# Editing a minibinder against an IS3/IS911 transposase

Target, an IS3/IS911 transposase sequence from Actinomycetes: MPRPYPREFRDDVVRVARNRDDGVTIEQIATDFGVHPMTLTKWMRQADVDEGAKPGKSTNDSEVSPS

Starting binder, 94 residues: HLRELRRDVRRLLDIFEGYDRNFRFRIRFYREMGGDEEAIEEFLEAAEELEEYERRFNEMPDSPERLRRLRRMIRRALRRLRREVRRLRRAMAQ

The predicted pose of the binder on its target:
């Protein structure tokens, strides 16, 4: 199946990565879920922006910046 | 402190929930394609152990000793779960 959970999947993977134990790398989490490490890093950066920014800022419009 | 212990356990359970939701969905598809039942069973057993620990956490008394023990058990179970996830993903790639 191409994409079972477009948004919930991304949120879950980011949550796992943020909560990972010491000694577990982002690359290992990405491997576990079958996601490219760069994609996971991008998702984590976007999540950081969402938490640091007010709603309706740079979250859903451009999505990729401020990279 | 009790608050920090609860936060630690919840954090670990959030990890479990992410793997569990994702791979339970993938397993349904994999099984329909004639997937490796042994790999599936090993993942489900690891997940069932963590479901039990989550249930204990949800019924939790205010006992730091029980929380520390639960945290240790969950950490060990998560290492097992991740190992089974890697095996399952390798099997799915075949």
């Amino acid at each position: 199946m191409p994409r079972p959970y477009p948004r919930e999947f991304r949120d879950d993977v980011v949550r796992v990565a943020r909560n990972r134990d010491d000694g577990v790398t982002i690359e290992q989490i990405a491997t576990d879920f079958g996601v490219h490490p760069m994609t996971l890093t991008k998702w984590m950066r976007q999540a950081d922006v969402d938490e640091g920014a007010k709603p309706g800022k740079s979250t859903n419009d451009s999505e990729v910046s401020p990279s | 402190h009790l608050r920090e212990l609860r936060r630690d356990v919840r954090r670990l359970l959030d990890i479990f929930e992410g793997y569990d939701r994702n791979f339970r969905f993938r397993i349904r598809f994999y099984r329909e394609m004639g997937g490796d039942e042994e790999a599936i069973e090993e993942f489900l057993e690891a997940a069932e152990e963590l479901e039990e620990y989550e249930r204990r956490f949800n019924e939790m008394p205010d006992s730091p000793e029980r929380l520390r023990r639960l945290r240790r058990m969950i950490r060990r179970a998560l290492r097992r779960l991740r190992r089974e996830v890697r095996r399952l993903r390798r099997a799915m790639a075949q």

The binder meets the target with helices 1 and 3. The target offers a hydrophobic patch of F9, V16 and F33, bordered by polar residues including D12, R15, N19, T31 and D32, and by a loop carrying R20 and D21. Binder helix 1 covers the patch, while helix 3 presents arginines to target D21 and D32.

All structures and changes in binding described here come from computation, with nothing measured. Each mutant is built from, and compared with, the best design so far, called the incumbent.

## F23→K

Binder F23, on helix 1, rests against target F33. With lysine there, the mutant is a poorer predicted binder and is dropped. The model finds no reliable pose, but a charged side chain is probably a bad substitute for a ring beside the hydrophobic patch.

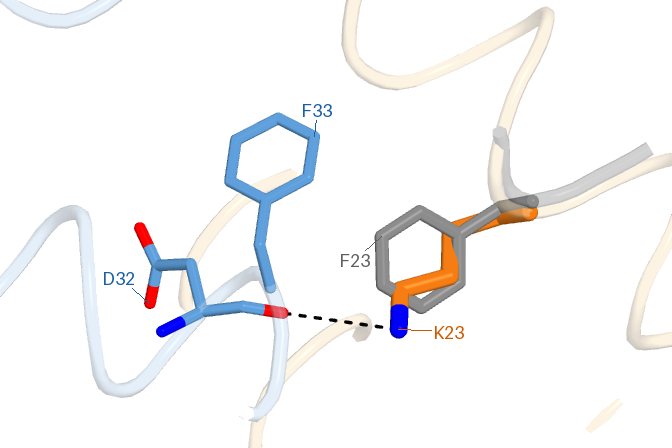
F23→K near target D32 and F33, with the old side chain gray, the new one orange and target residues blue. Dashes in these pictures mark polar contacts in a single prediction; the text goes by what most predictions agree on, which may be fewer bonds.

## Y19→M and R89→Q

Binder Y19 touches target V16, D32 and F33 and hydrogen-bonds to D32. On helix 3, R89 bonds to the target's T31 backbone and lies against D32 and G34. Replacing both is predicted to weaken binding greatly, so the incumbent stays. The pose is uncertain. Methionine lacks tyrosine's ring and hydroxyl, and glutamine lacks arginine's charge and reach, so either edit could be responsible.

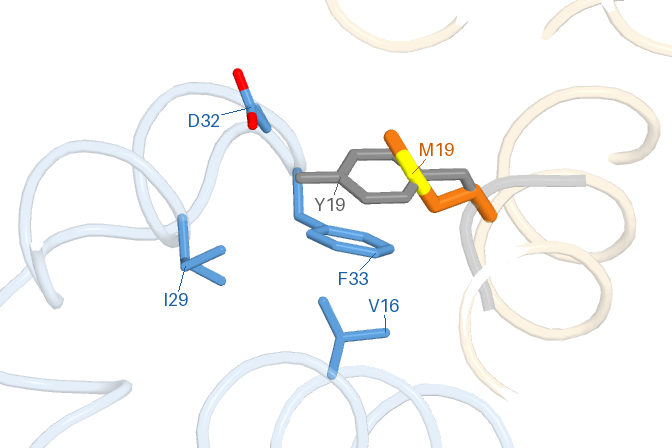
Y19→M with target V16, I29, D32 and F33.

## F25→H

On helix 1, F25 leans on target Y5. Histidine leaves predicted binding about the same and is not adopted. H25 has no steady partner, while binder R21 and N22 gain contacts with target D12. The old aromatic contact may be dispensable, or these gains may offset its loss.

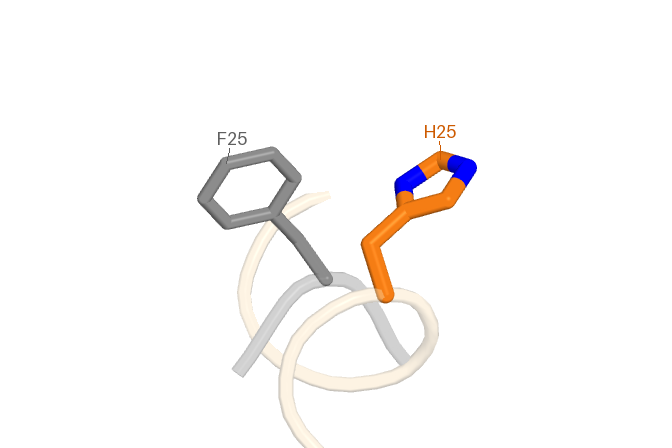
F25→H, with the old binder laid onto the new pose and no target residue close enough to draw.

## D20→L

Binder D20 belongs to helix 1 but makes no lasting contact with the target. By the model, the leucine mutant is about as likely to bind, and aspartate stays. L20 finds no partner either, which may be why so large a chemical change matters so little.

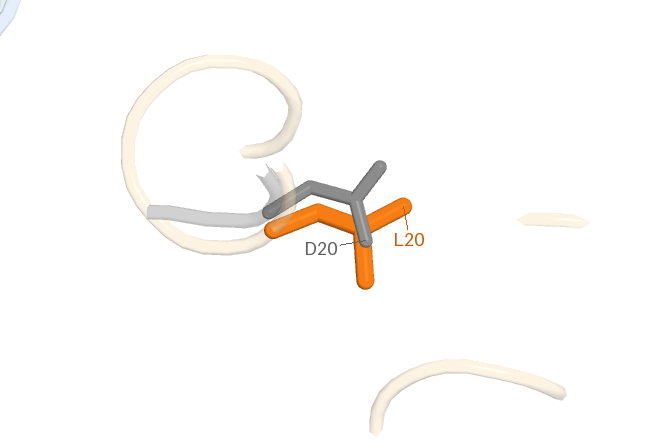
D20→L, with no target residue within drawing range.

## D14→S

Binder D14, on helix 1, only grazes target R15 and N19. Serine is predicted to strengthen binding, and this mutant becomes the incumbent. S14 hydrogen-bonds to target N19. A small, neutral hydroxyl plausibly suits that amide better than a carboxylate, which is costly to strip of water.

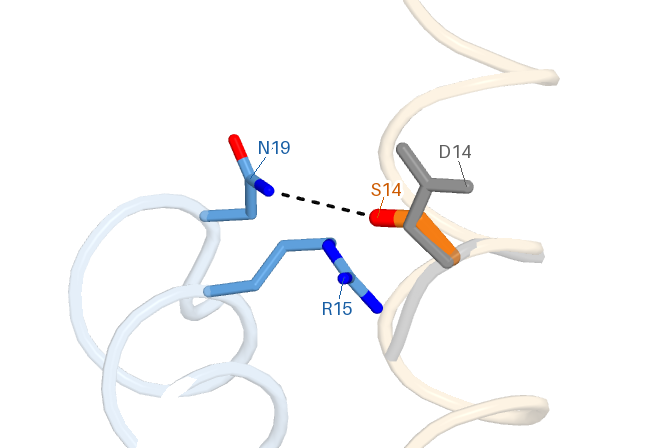
D14→S beside target R15 and N19.

## V85→F

V85, on binder helix 3, sits against target D32. Phenylalanine makes a poorer predicted binder, so valine remains. The ring reaches target F33 as well as D32, but binder F23 loses its own contact with F33. The added bulk seems to displace useful packing.

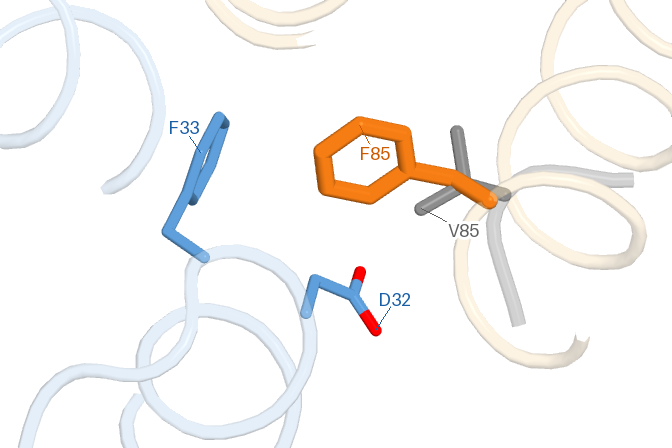
V85→F beside target D32 and F33.

## R11→Y

On helix 1, R11 lies along target N19 and hydrogen-bonds to its backbone. The model rates the tyrosine mutant far less likely to bind, and it is discarded. Y11 still touches N19 but makes no hydrogen bond, suggesting that a rigid ring cannot stand in for arginine's flexible, charged donor group.

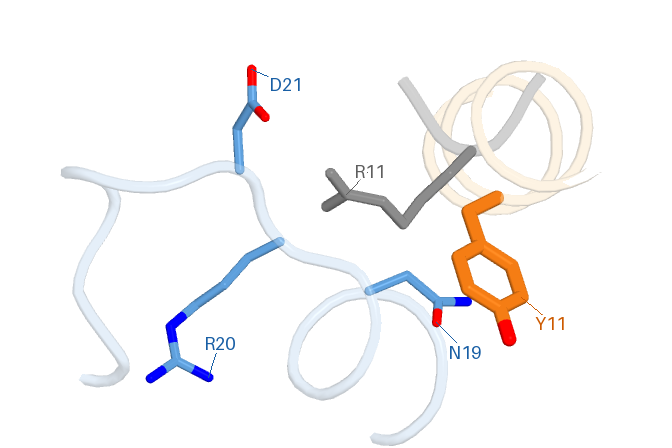
R11→Y with target N19, R20 and D21.

## N22→V and D36→S

Binder N22, on helix 1, contacts target F9 and F33, whereas D36, in a binder loop, has no steady partner on the target. Together the edits give a better predicted binder, and both are carried forward. V22 meets the same rings, S36 stays free, and binder R11 gains a salt bridge to target D21. A nonpolar side chain should suit those rings, but this pair cannot show which edit earns the gain.

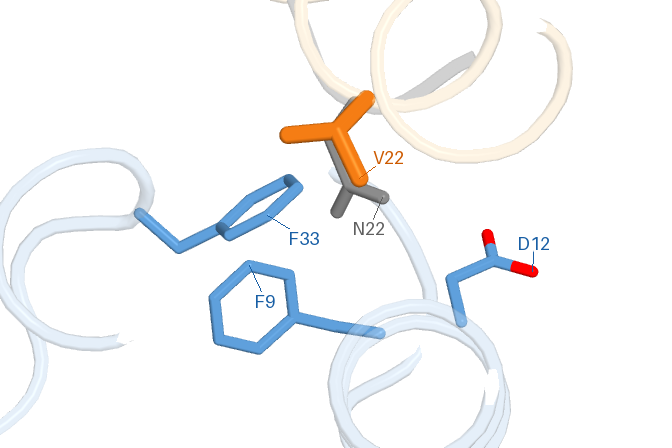
N22→V among target F9, D12 and F33.

## L50→F

L50 lies on binder helix 2, without stable contact with the target. Predicted binding weakens with phenylalanine, and the incumbent holds. F50 also stays off the target, yet binder S14 loses its hydrogen bond to target N19. The contacts do not explain this indirect effect, though the ring might disturb the binder's own packing.

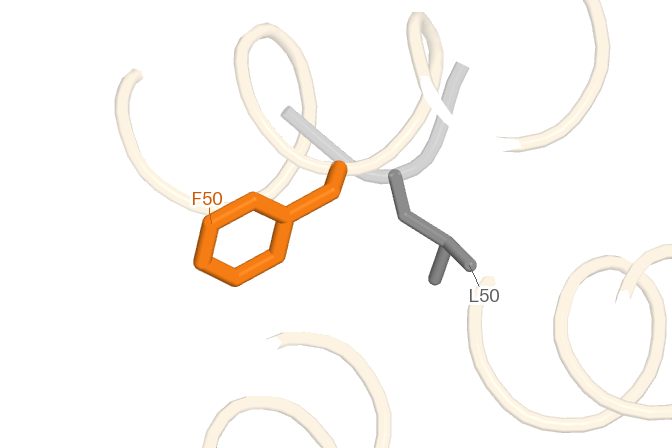
L50→F, with the old binder laid onto the new pose and no target residue near enough to show.

## S14→N and Y19→D

Binder S14 hydrogen-bonds to target N19, while binder Y19 covers target V16, D32 and F33 and bonds to D32. This double mutant is a much poorer predicted binder and is set aside. The model cannot place it with confidence. Aspartate would remove aromatic packing and bring negative charge near target D32, a likely penalty, although N14 may contribute too.

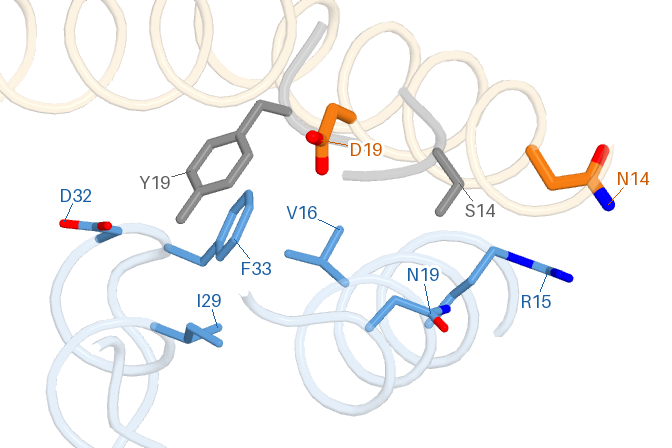
Y19→D and S14→N with target R15, V16, N19, I29, D32 and F33.

## R11→L

In the incumbent, binder R11 rests on target N19, bonds to the N19 and R20 backbone, and pairs with D21. Leucine is predicted to weaken binding sharply, so arginine stays. L11 keeps only the packing against N19. As with tyrosine, the missing polar interactions are the probable cause.

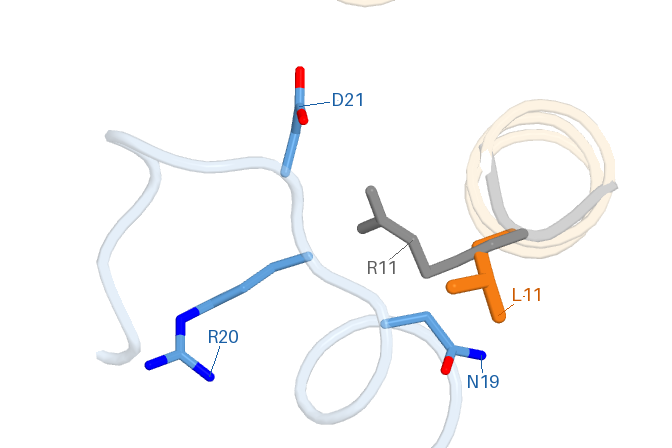
R11→L near target N19, R20 and D21.

## R82→T and R89→H

On helix 3, R82 forms a salt bridge with target D32, and R89 touches D32 while bonding to the target's T31 backbone. The mutant is less likely to bind, by the model, and is not kept. T82 merely brushes D32, and H89 skims target T31 and G34. Lost reach and positive charge probably matter, though each edit's share is unknown.

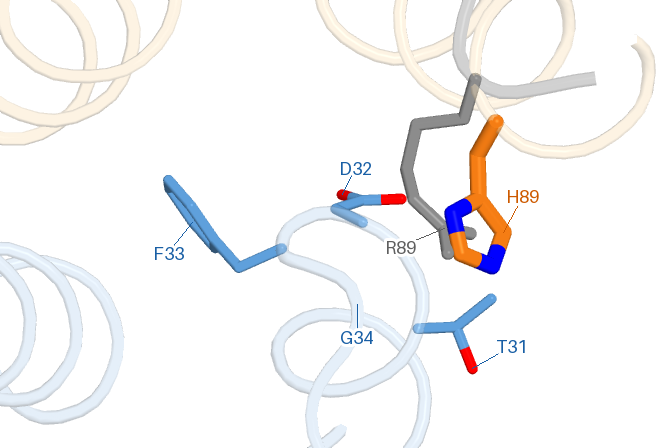
R89→H with target T31, D32, F33 and G34.

## R11→Y and R82→M

Binder R11 engages target N19, R20 and D21, and binder R82 pairs with target D32. Changing both yields a far poorer predicted binder, leaving the incumbent in place. No dependable pose emerges. R11→Y was already very damaging alone, so this result says little about methionine at position 82.

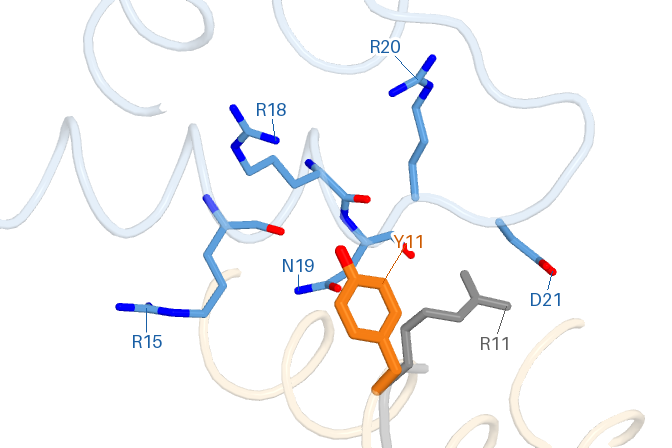
R11→Y, with the mutant laid onto the earlier design's pose, near target R15, R18, N19, R20 and D21.

## F23→W

Binder F23 still lies against target F33. Tryptophan is predicted to weaken binding and is rejected. W23 trades that packing for a hydrogen bond to the target's D32 backbone, and binder R11 loses its salt bridge to target D21. Taken with the lysine mutant, this suggests that phenylalanine fits in both size and nonpolar character.

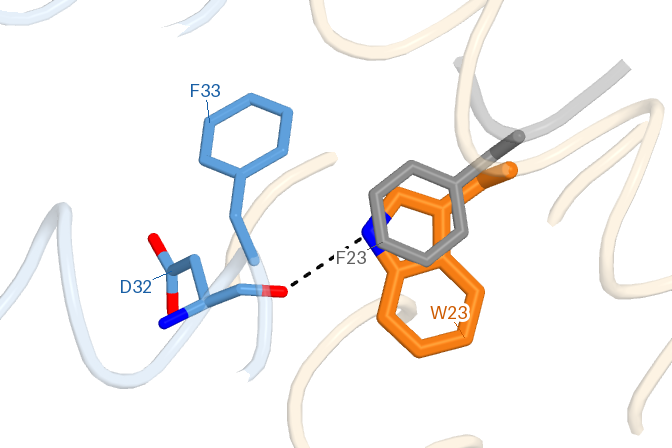
F23→W next to target D32 and F33.

## V85→L

Binder V85 abuts target D32, and leucine is just one carbon larger. By the model, this mutant is much less likely to bind, so valine is retained. L85 still touches D32, but binder R26 gives up its bond to the target's F33 backbone and meets F9 instead. Like phenylalanine, leucine may be too bulky here, shifting how helix 1 sits.

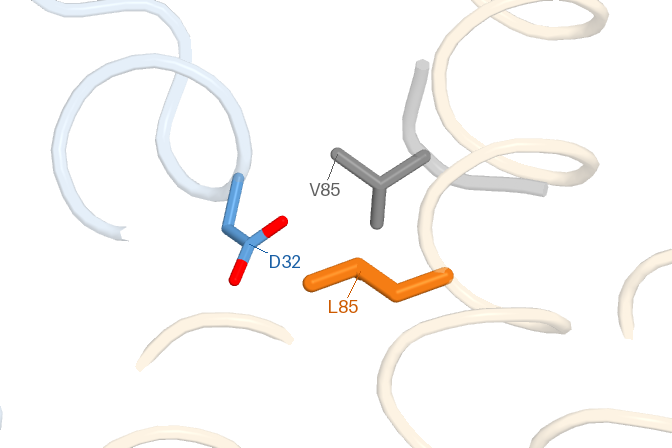
V85→L against target D32.

## R26→M

From helix 1, R26 hydrogen-bonds to the backbone of target F33. Predicted binding falls steeply with methionine, and the incumbent stands. M26 hardly reaches target D32 and F33. Binder F25 and V85 gain contacts, but F23, R75 and R89 lose packing on target F33, D21 and D32, respectively. This wider rearrangement may cost more than the hydrogen bond itself.

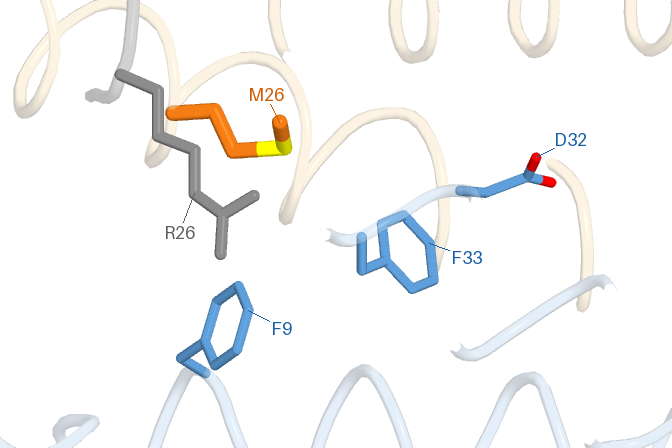
R26→M with target F9, D32 and F33.

## R11→V

Binder R11 reaches across target N19 and the R20 backbone to D21. The valine mutant is a much poorer predicted binder and goes no further. V11 touches only N19, and binder L12, S14 and I15 lose contacts along the same stretch, although I15 gains target V16. Arginine's polar reach appears to steady this end of helix 1.

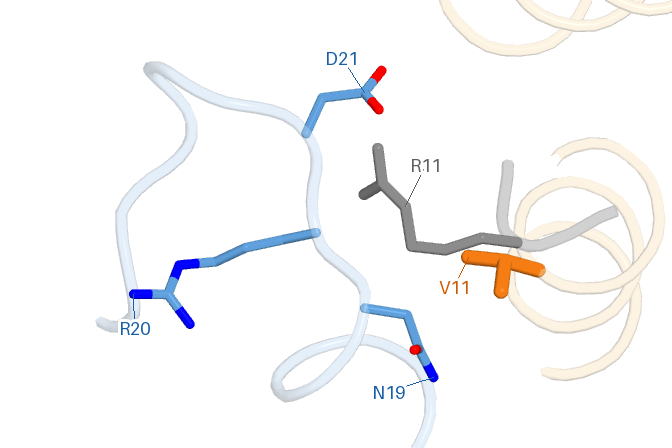
R11→V beside target N19, R20 and D21.

## V22→T

Binder V22 nestles against target F9 and F33. Threonine makes little difference to predicted binding, so valine stays. T22 touches the same rings. Both side chains have a similar branched shape, which may matter more here than being wholly nonpolar.

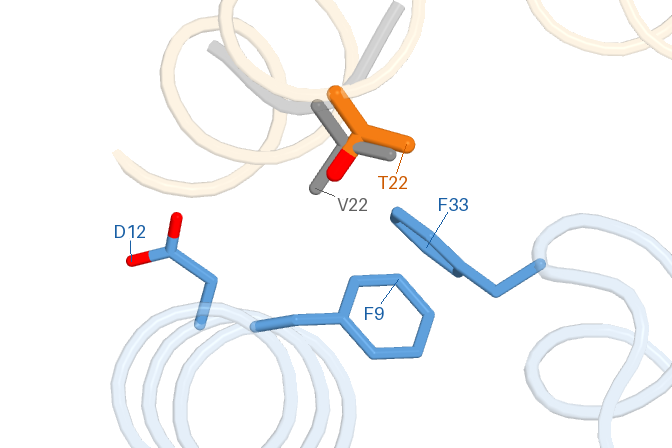
V22→T among target F9, D12 and F33.

## I15→A

On helix 1, I15 presses against target N19 and R20. Alanine gives a better predicted binder, which becomes the incumbent. A15 touches target V16 and N19, binder S14 packs against N19, binder E17 forms a salt bridge with target R15, and binder R89 reaches target F33. Meanwhile, binder R11 loses its bonds to target N19 and D21, and binder R26 loses its bond to target F33. Removing bulk may let the helix settle into a fit that outweighs those losses.

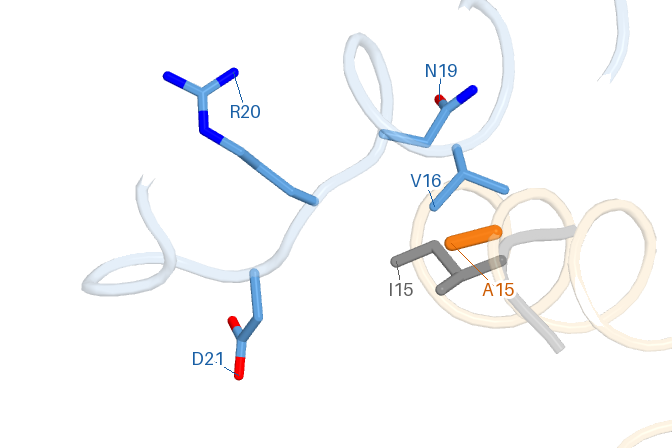
I15→A with target V16, N19, R20 and D21.

## The design with D14→S, I15→A, N22→V and D36→S

The best design overall carries these four edits. It is a far better predicted binder than the starting design, and its interface is modelled with confidence.

Final binder: HLRELRRDVRRLLSAFEGYDRVFRFRIRFYREMGGSEEAIEEFLEAAEELEEYERRFNEMPDSPERLRRLRRMIRRALRRLRREVRRLRRAMAQ

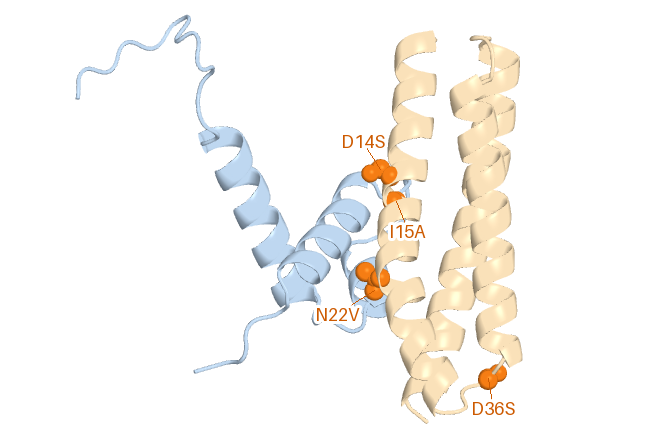
The whole final complex, with the target pale blue, the binder pale orange and side chains that differ from the start as orange spheres.

## What this target wants from a binder

Over the target's hydrophobic patch, the predictions favor binder Y19, whose hydroxyl also bonds to target D32, and F23 rather than lysine or tryptophan. A compact branched residue, valine or threonine, suits binder position 22. Opposite target R15, V16 and N19, they favor small side chains, serine at 14 and alanine at 15, with binder E17 nearby to pair with R15.

Around the patch, the predictions favor long, positive side chains. Binder R11, which ends up bonded to the target's R20 backbone, does far better than tyrosine, leucine or valine. On helix 3, R75 pairs with target D21, R82 and R86 pair with target D32, and R89 bonds to the target's T31 backbone, though none of these was edited alone. Binder R26 is preferred to methionine, despite having no steady contact in the final complex.

The predictions argue against replacing these arginines, enlarging binder V85 or putting a ring at binder position 50. An added contact is worth having only if the rest of the interface does not lose more in return.